The target is the quinol monooxygenase YgiN from Negativicutes.

Target sequence: MIVLTAVIQAKPGKEQELKNLLMSLFPKVSQEVGVIEYKLHSAQSVPGKFFFYEKYRDRQTLDQHSNTPYLQDVFSKMDGLISEKPQVELYEELVSIAELR

Starting nanobody, numbered sequentially along the chain: DVQLVESGGGLVNPGGSLRLSCAASGRTSSAGMTGWFRQAPGKEREFVVAIWRKWVLGDAVSLEGRFTISRDNAKNTVYLQINSLRPEDTAVYYCASIPPYVSNAANSQDLYKYWGQGTLVTVSS

Here is the predicted structure of the unmutated complex.
């Protein structure tokens, strides 16, 4: 299990366009078997700040997702919409309450 | 798979300049991060600078701006321009890649999946 988080900040005036671009991934990513979790969040206090929580079965699944043509297309279009490099981190899940229930 | 080949190393006088090349072949991705590392004799491998798309990642203060990374997408090649060379820059220079995704930990060599064989830079004393 690999957890990935991403924080993405839109340029002023590009918030809706970035949101629509990021949301466009979901019908396609929903068909990727190895993607266990894929969640997009909008920050409540910062306009145009988005947060991804992603969970992959393994490193191979992450690599396959990252090489999809639709993700590459989104990255290409995102360059003009963001004010800074996306902040991406990888995590190992230590525990979840789902395991305790 | 990605193969990386460094070139452009050699012997140079102090104050000189070199441009190192990192040519990528195989399944390359323009979204991948490419980094430069170096290892001086008897020292641990250290991070120099990385590039992801149009963003440069590195500690320019510790390198005094002498190292400039650039990318030529048409040639699948990343360059490291080294100016004002000093004897302490003598090292084997490695390029490395994390092609499918981006990480904020550009200086963590454990995250890099593909490595070149290295090119030697010798700065005479």
């Amino acid at each position: 299990m690999i957890v990935l988080t991403a924080v993405i900040q839109a340029k002023p005036g590009k918030e809706q366009e970035l949101k629509n671009l990021l949301m466009s991934l979901f019908p396609k990513v929903s068909q990727e078997v190895g993607v266990i979790e894929y969640k997009l969040h909008s920050a409540q206090s910062v306009p145009g700040k988005f947060f991804f929580y992603e969970k992959y079965r393994d490193r191979q699944t992450l690599d396959q997702h990252s090489n999809t043509p639709y993700l590459q297309d989104v990255f290409s279009k995102m360059d003009g919409l963001i004010s800074e490099k996306p902040q991406v981190e990888l995590y190992e899940e230590l525990v979840s309450i789902a395991e305790l229930r | 798979d990605v193969q990386l080949v460094e070139s452009g190393g050699g012997l140079v006088n102090p104050g000189g300049s070199l441009r190192l090349s990192c040519a990528a072949s195989g399944r390359t991705s323009s979204a991948g991060m490419t980094g430069w590392f170096r290892q001086a004799p008897g020292k641990e491998r250290e991070f120099v600078v990385a590039i992801w798309r149009k963003w440069v990642l590195g500690d320019a203060v510790s390198l005094e701006g002498r190292f400039t990374i650039s990318r030529d997408n048409a040639k699948n090649t990343v360059y490291l321009q080294i100016n004002s060379l000093r004897p302490e820059d003598t090292a084997v220079y490695y390029c490395a890649s994390i092609p499918p995704y981006v990480s904020n930990a550009a200086n963590s060599q454990d995250l890099y999946k593909y490595w070149g064989q290295g090119t030697l830079v010798t700065v005479s004393s």

Every structure and outcome here is a computed prediction about the interface, and none has been checked by experiment.

## Variant 1: CDR1 and CDR3

We begin with three nanobody swaps: A31→V in CDR1, and P100→D and S103→R in CDR3. P100 rests against target S66, while A31 only grazes target Q72 and F75, and S103 grazes target K85 and V88.

Predicted affinity falls, and no reliable binding pose emerges. The new charges or the added bulk may be hard to accommodate, but we can't single out a swap. The starting design remains our template, the best so far and the one we build on.

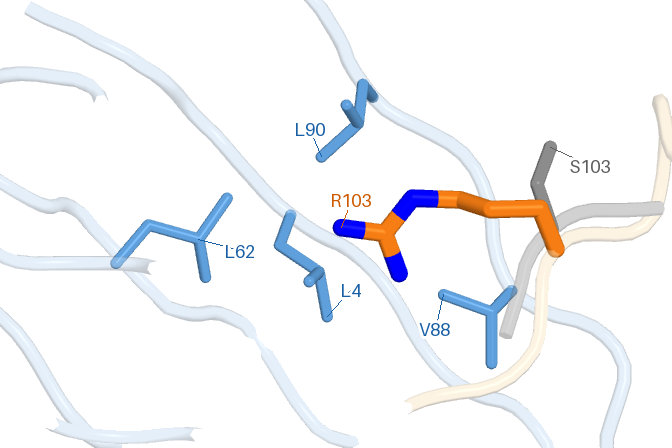
S103→R near target L4, L62, V88 and L90, with the old side chain gray, the new one orange and target residues blue. Each close-up shows one of several predicted models, with close polar atoms joined by dashes; the text counts only contacts that most of the models share.

## Variant 2: positions 29, 104 and 111

Next come S29→N in CDR1, and N104→Y and L111→A in CDR3. S29 hydrogen-bonds to target Q72, and L111 just brushes target R59. N104 hydrogen-bonds to target K85, Q87 and E89, and pairs backbone to backbone with V88 on a target strand.

This one scores below the template, with its placement uncertain. A bulky tyrosine may be unable to reproduce asparagine's compact network, though the other swaps could also contribute.

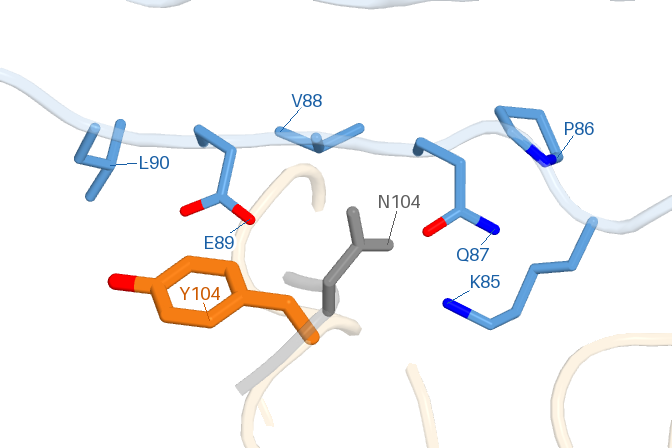
N104→Y beside the target stretch from K85 to L90.

## Variant 3: prolines and a methionine

Now take L57→P in CDR2, with V102→M and S103→P in CDR3. L57 leans on target K85, V102 leans on target V88, and S103 lightly touches both.

Predicted affinity holds about level, so we keep the template. The prolines retain the old contacts, and the longer M102 reaches target F75 as well as V88. These positions apparently tolerate some reshaping, but the extra contact brings no net gain.

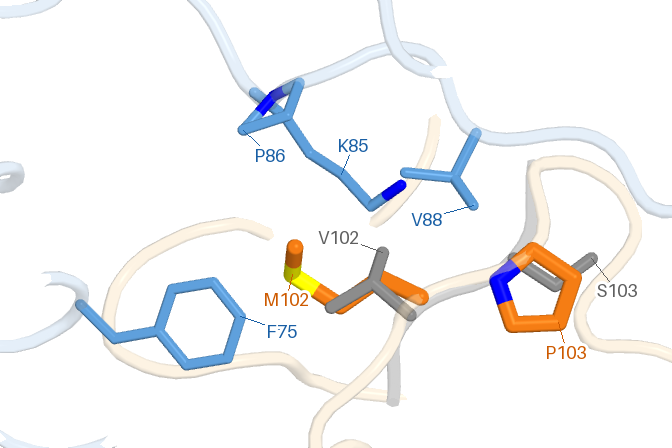
V102→M and S103→P with target F75, K85, P86 and V88.

## Variant 4: the basic residues

Here we have R53→M and K54→L in CDR2, plus K113→R in CDR3. R53 lies against target F75 and forms a salt bridge with target D79, whose backbone accepts a hydrogen bond from K54. K113 pairs with the charge of target D63.

The variant scores below the template and has no dependable pose. Since K113→R preserves its charge, the likelier cause is making both CDR2 side chains hydrophobic beside an aspartate.

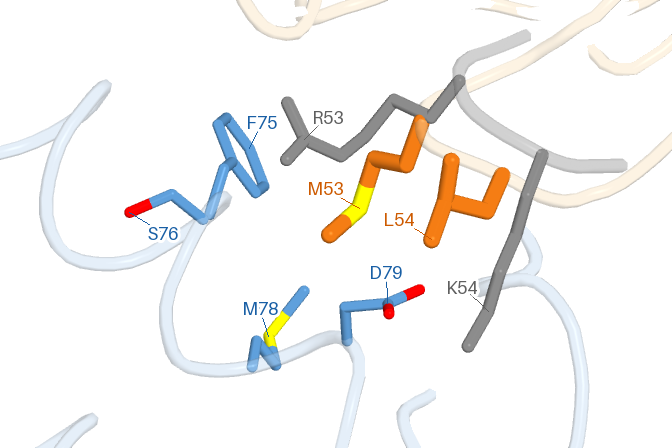
R53→M and K54→L near target F75, S76, M78 and D79.

## Variant 5: positions 53 and 104

What about R53→I together with N104→Y? The arginine supplies the salt bridge to target D79, and the asparagine supplies the hydrogen bonds along target K85 to E89.

Predicted affinity falls, leaving no trustworthy contacts to inspect. Both variants carrying Y104 have now lost ground, which casts suspicion on it, although neither tests it alone.

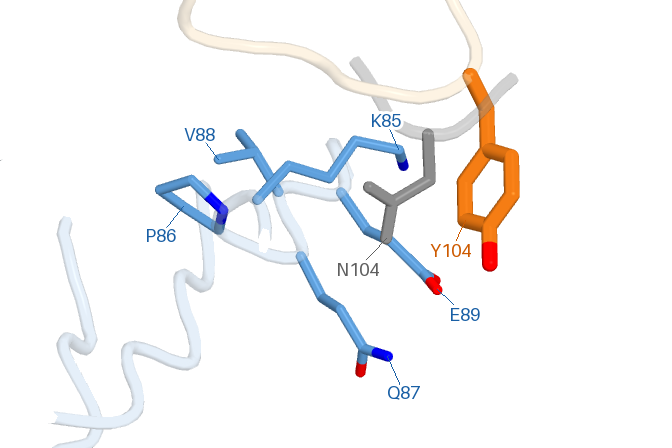
N104→Y alongside target K85, P86, Q87, V88 and E89.

## Variant 6: neighbours in CDR3

The swaps are Y101→E and V102→L. Y101 hydrogen-bonds to target R59 and sits against target L62, while V102 contacts target V88.

The pair scores below the template, and the binder can't be placed with confidence. Glutamate could in principle pair with the target's arginine, but it offers little to a leucine, so losing the aromatic ring is a plausible cost.

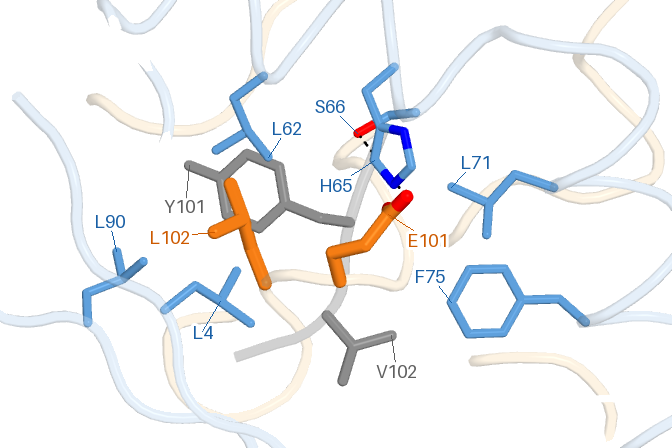
Y101→E and V102→L among target L4, L62, H65, S66, L71, F75 and L90.

## Variant 7: moving a tryptophan

Now we combine W55→V and L57→D in CDR2 with V102→W in CDR3. W55 spreads across I82, E84 and K85 in a target loop. L57 also meets that K85, and V102 meets target V88.

Predicted affinity falls, with no convincing pose. Valine may cover too little of the loop, or tryptophan may crowd the strand, and we can't separate either from the new charge at 57.

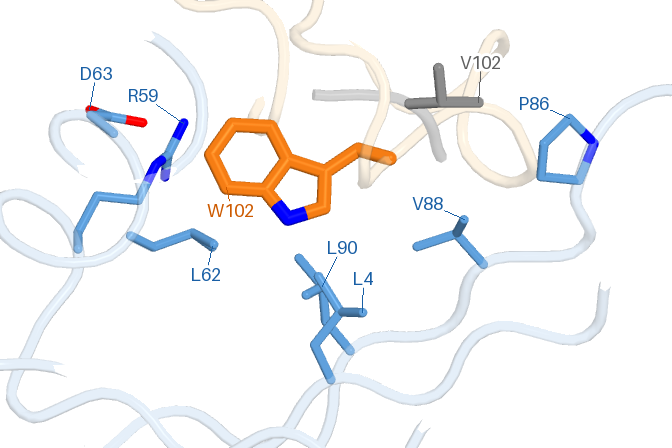
V102→W with target L4, R59, L62, D63, P86, V88 and L90.

## Variant 8: along CDR3

Consider P100→F, S108→V and Y112→F, all in CDR3. P100 touches S66 on a target helix, and the other two have no lasting contact with the target.

Predicted affinity rises sharply, and this becomes the template, with all three swaps carried forward. F100 nestles against target R59, L62 and L90, while V108 and F112 still make no steady contact. Elsewhere, A31 settles onto target F75, Y101 gains packing and a hydrogen bond to the backbone at target P86, and N104 loses its hydrogen bond to target E89.

A ring spanning hydrophobic residues of helix and strand is an attractive explanation. Still, the swaps arrive together, and the other two might help shape the loop.

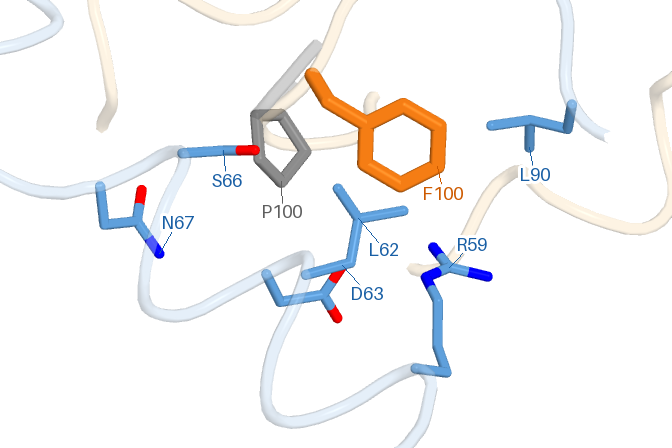
P100→F with target R59, L62, D63, S66, N67 and L90.

## Variant 9: positions 53, 99 and 112

On the new template we try R53→G, P99→T and the reversal F112→Y. R53 touches target F75 and S76 and bridges to D79. P99, in CDR3, rests on target D63, and F112 has no steady partner.

The result is roughly a tie, and the template stays. G53 loses contact, but K54 takes up a salt bridge with target D79. T99 hydrogen-bonds to target D63, and S103 to the backbone of target P86. These gains may offset the missing arginine.

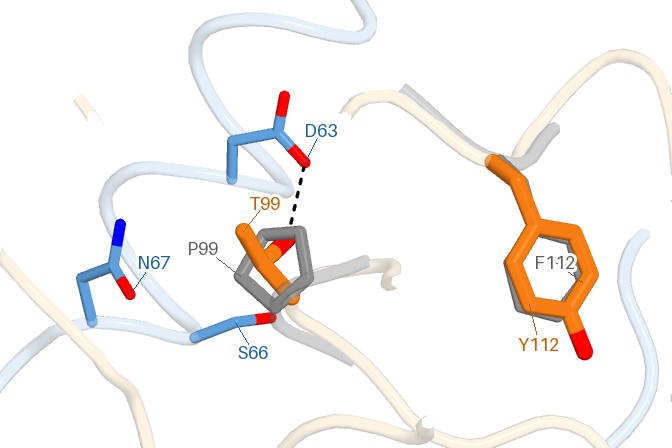
P99→T and F112→Y, with target D63, S66 and N67.

## Variant 10: positions 53, 98 and 111

This time R53→I comes with I98→V and L111→F in CDR3. R53 contacts target F75, S76 and D79, and I98 skims target R59. L111 bonds to that R59 through its backbone and touches target L90.

It scores below the template. I53 lies against target F75 and D79 without a salt bridge, V98 changes little, and F111 adds packing against target R59. K54 again bridges to target D79, giving up its bond to that residue's backbone, so this rearrangement is no guarantee of compensation. The contacts don't clearly explain the loss.

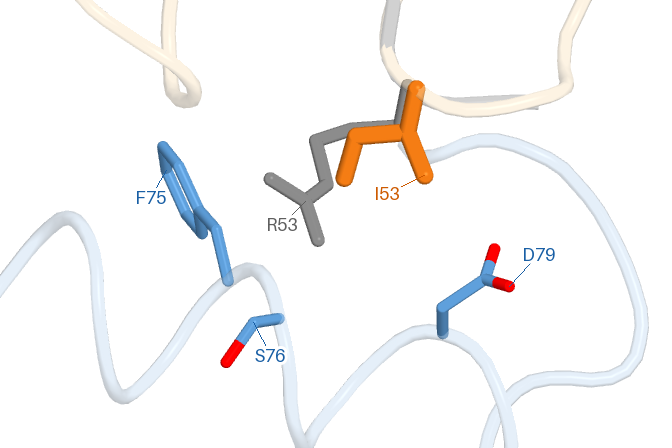
R53→I beside target F75, S76 and D79.

## Variant 11: positions 56 and 107

Next are V56→T in CDR2 and N107→G in CDR3. V56 hardly reaches target K85, and N107 makes no persistent contact.

This variant scores above the template and replaces it, so both swaps go forward. Neither new residue adds a contact. S103 gains a hydrogen bond to the backbone of target P86 and stops resting on target Q87, and L111 leaves target L90. Glycine may let CDR3 bend more comfortably, and threonine may suit an exposed site, but the contacts alone don't account for the gain.

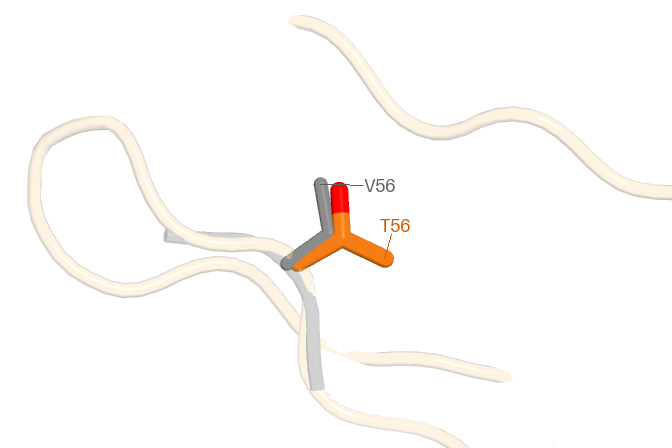
V56→T, with no target residue near enough to be drawn.

## Variant 12: an alanine and two lysines

Now we make S30→A in CDR1, with P99→K and F100→K. S30 hydrogen-bonds to target Q72 through both backbone and side chain. P99 contacts target D63, and F100 contacts target R59, L62 and L90.

Predicted affinity falls steeply, and no reliable pose remains. A lysine at 100 would bring positive charge up to two leucines and an arginine, probably a poor match, though the other swaps may share the blame.

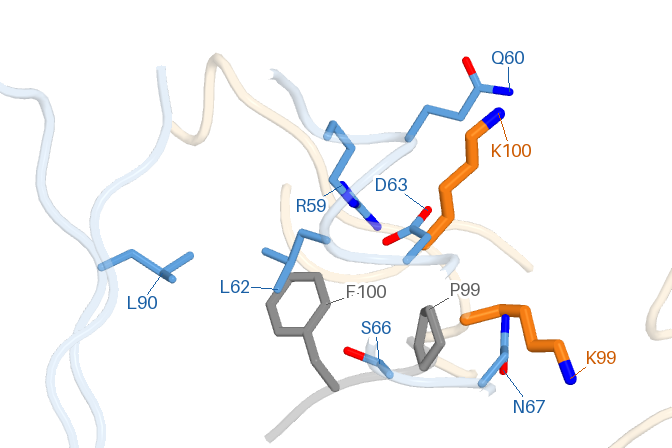
F100→K and P99→K, with the variant laid onto the template's pose, near target R59, Q60, L62, D63, S66, N67 and L90.

## Variant 13: positions 98 to 100

Take three consecutive swaps, I98→D, P99→G and F100→Y. I98 grazes target R59, P99 sits on target D63, and F100 occupies the target's R59, L62 and L90 patch.

The variant lands far below the template. D98 remains peripheral, G99 loses contact, and Y100 meets target L4, L62 and L90. Farther away, S30 loses its backbone bond to target Q72, A31 leaves target F75, and R53's salt bridge breaks. Such widespread changes suggest a shifted binder, perhaps because glycine loosens a loop that proline restrains.

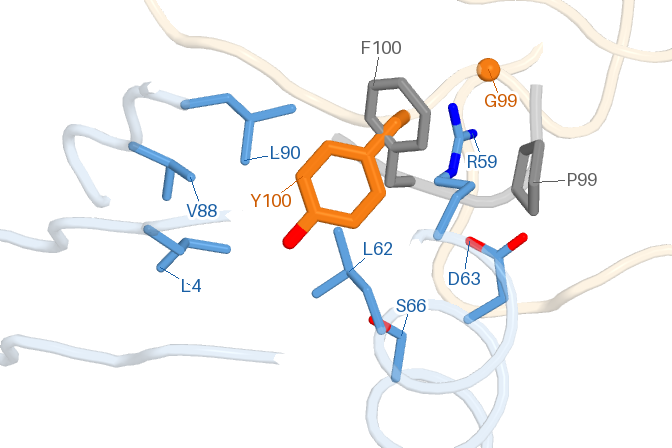
F100→Y and P99→G, with the old binder laid onto the new pose, near target L4, R59, L62, D63, S66, V88 and L90.

## Variant 14: positions 53, 55 and 108

Here the swaps are R53→V, W55→M and V108→I. In this template R53 touches target S76 and bridges to D79, W55 covers target I82, E84 and K85, and V108 has no steady contact.

Predicted affinity falls. V53 disengages, M55 turns to target M78, D79 and I82, and I108 only brushes target L90. T56 now hydrogen-bonds to target D79. CDR2 seems to resettle, without recovering what the arginine and the broad ring provide.

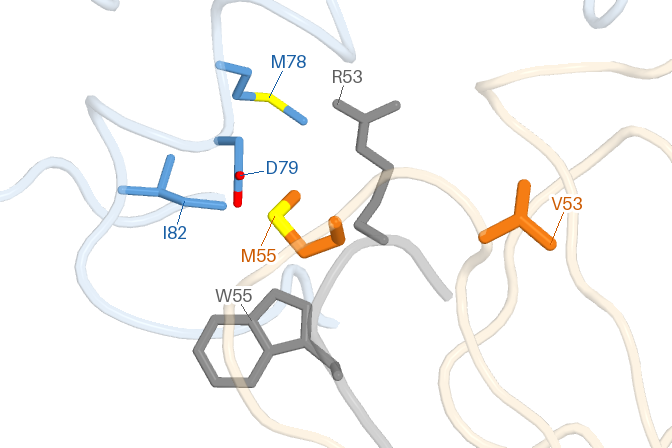
W55→M and R53→V, with the old binder laid onto the new pose, near target M78, D79 and I82.

## Variant 15: positions 30 and 102

We pair S30→R with V102→L. S30 makes its hydrogen bonds to target Q72, and V102 now rests against target L90.

This scores below the template, even though L102 spreads over target V88, E89 and L90. R30 scarcely touches target Q72, S103 loses its bond to target P86, and L57 leaves target K85. The extra packing probably fails to repay the lost hydrogen bonds.

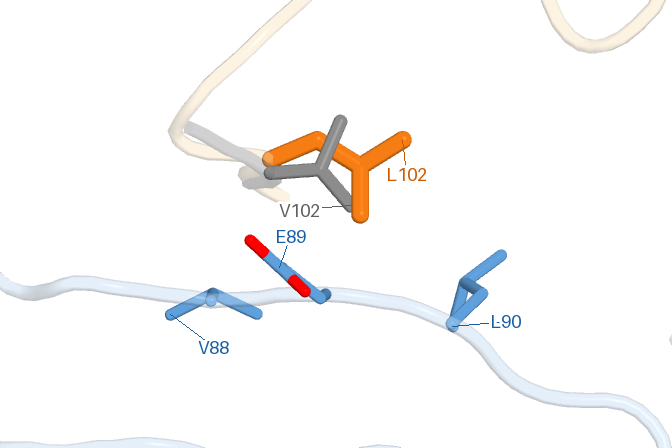
V102→L against target V88, E89 and L90.

## Variant 16: hydroxyls in CDR2

Now try R53→S and L57→Y. R53 reaches target S76 and D79, and L57 lies along target K85.

We see a large fall in predicted affinity. Y57 keeps the lysine contact, but the short S53 hardly reaches target D79, and S30 loses its backbone bond to target Q72. An unreplaced salt bridge and a disturbed CDR1 may together explain the size of the drop.

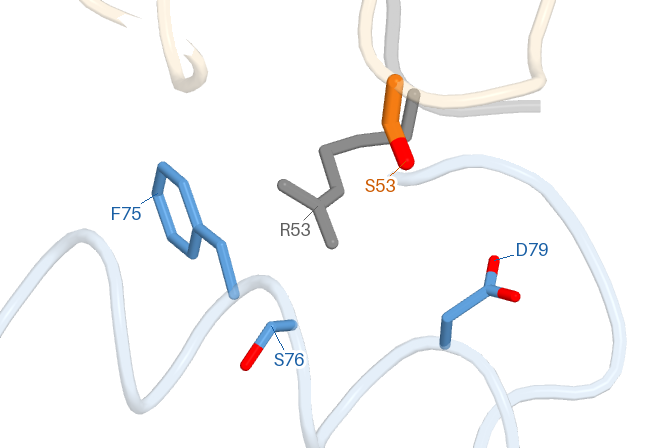
R53→S near target F75, S76 and D79.

## Variant 17: an aspartate and a tyrosine

Next we have R53→D and W55→Y. These replace the salt-bridge partner of target D79 and the ring covering target I82, E84 and K85.

The combination scores below the template. D53 puts a negative charge close to target D79, and Y55 retains only target K85. Repulsion and reduced coverage are both likely costs, perhaps softened by a new salt bridge from K54 to target D79.

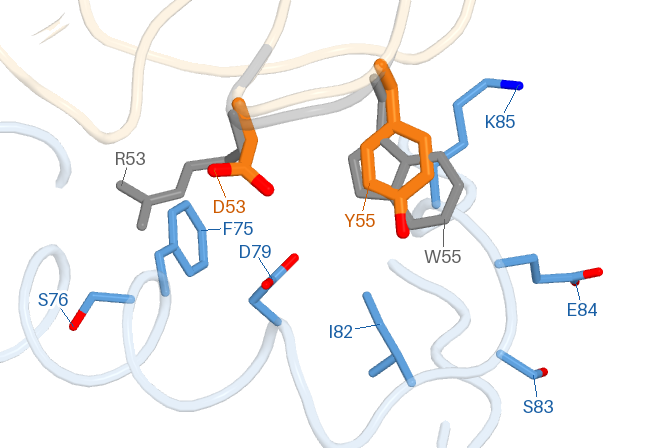
W55→Y and R53→D with target F75, S76, D79 and I82 to K85.

## Variant 18: adjacent tyrosines

What happens with P99→Y and F100→Y? The proline rests on target D63, and the phenylalanine on target R59, L62 and L90.

Predicted affinity falls a long way. Yet Y99 touches target D63 and N67, and Y100 keeps its predecessor's partners while hydrogen-bonding to target R59, so the local contacts don't explain it. Losing proline's rigidity or partly burying a hydroxyl might matter, and S30 again loses its backbone bond to target Q72.

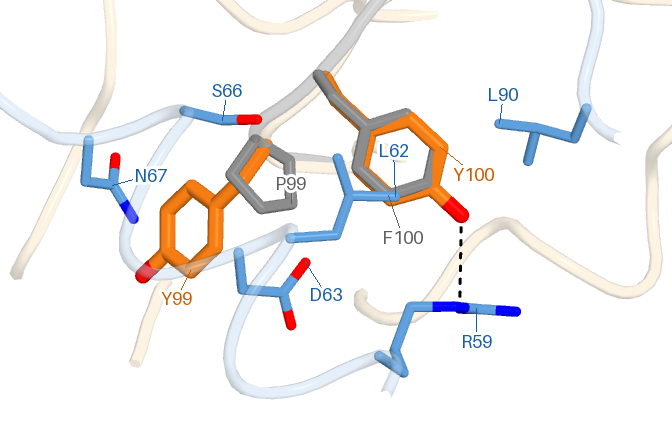
F100→Y and P99→Y among target R59, L62, D63, S66, N67 and L90.

## Variant 19: smaller side chains in CDR2

Consider R53→N with W55→A. R53 contacts target S76 and D79, and W55 lies over the target loop at I82, E84 and K85.

The variant scores far below the template. N53 makes a hydrogen bond to target D79 in place of the salt bridge, A55 touches only target K85, and S30's bonds to target Q72 disappear. Shrinking these side chains may unsettle the binder as far away as CDR1.

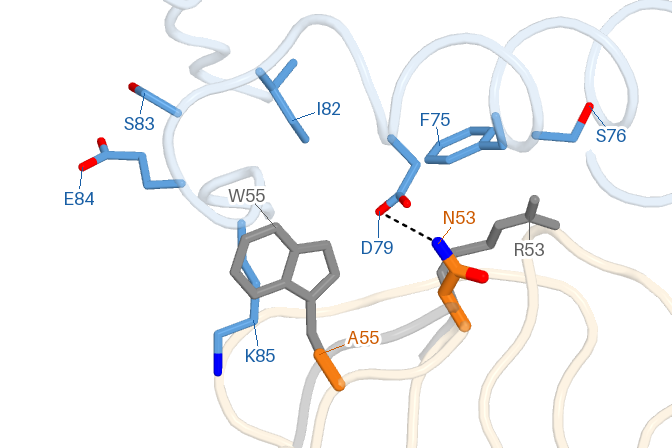
W55→A and R53→N with target F75, S76, D79 and I82 to K85.

## What this target wants

The best design overall is variant 11, whose predicted affinity is far above the start's and whose interface is modelled with confidence. It carries V56→T, P100→F, N107→G, S108→V and Y112→F.

Final sequence: DVQLVESGGGLVNPGGSLRLSCAASGRTSSAGMTGWFRQAPGKEREFVVAIWRKWTLGDAVSLEGRFTISRDNAKNTVYLQINSLRPEDTAVYYCASIPFYVSNAAGVQDLFKYWGQGTLVTVSS

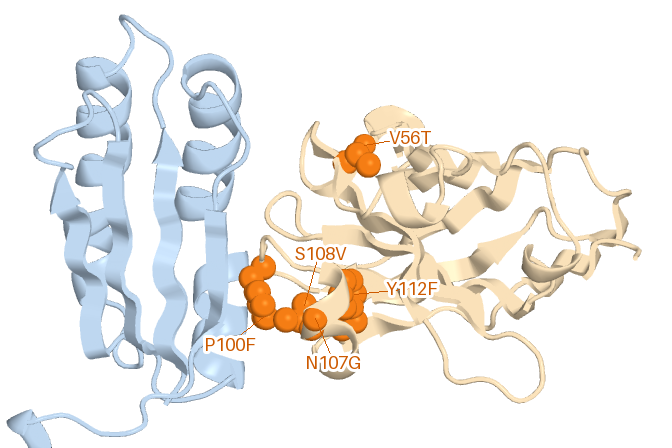
The whole final complex, with the target pale blue, the binder pale orange and the side chains that differ from the start as orange spheres.

In CDR3, the predictions favor a nonpolar ring at 100 against target R59, L62 and L90, preceded by proline on target D63. Y101 and V102 extend the packing over target P86, V88 and L90, and the small S103 hydrogen-bonds to the backbone of target P86 and V88. L111's backbone bonds to target R59, and the positive K113 pairs with target D63. T56, G107, V108 and F112 belong to the favored combinations despite making little or no contact.

In CDR2, they favor broad aromatics: W52 on target F75 and P86, and W55 across target I82, E84 and K85, with L57 alongside. Target D79 is best served by the basic pair R53 and K54, although one combination loses the arginine at no evident cost. In CDR1, they favor small residues, with S30 bonding to target Q72 and A31 against target F75.

The predictions disfavor combinations that replace P99 and F100 together, shrink W55, put an acid beside target D79 or break the bonds to target Q72. Because every variant bundles its swaps, these preferences are inferences. They point to preserving the fit of all three loops, since added contacts in one place often come with losses in another.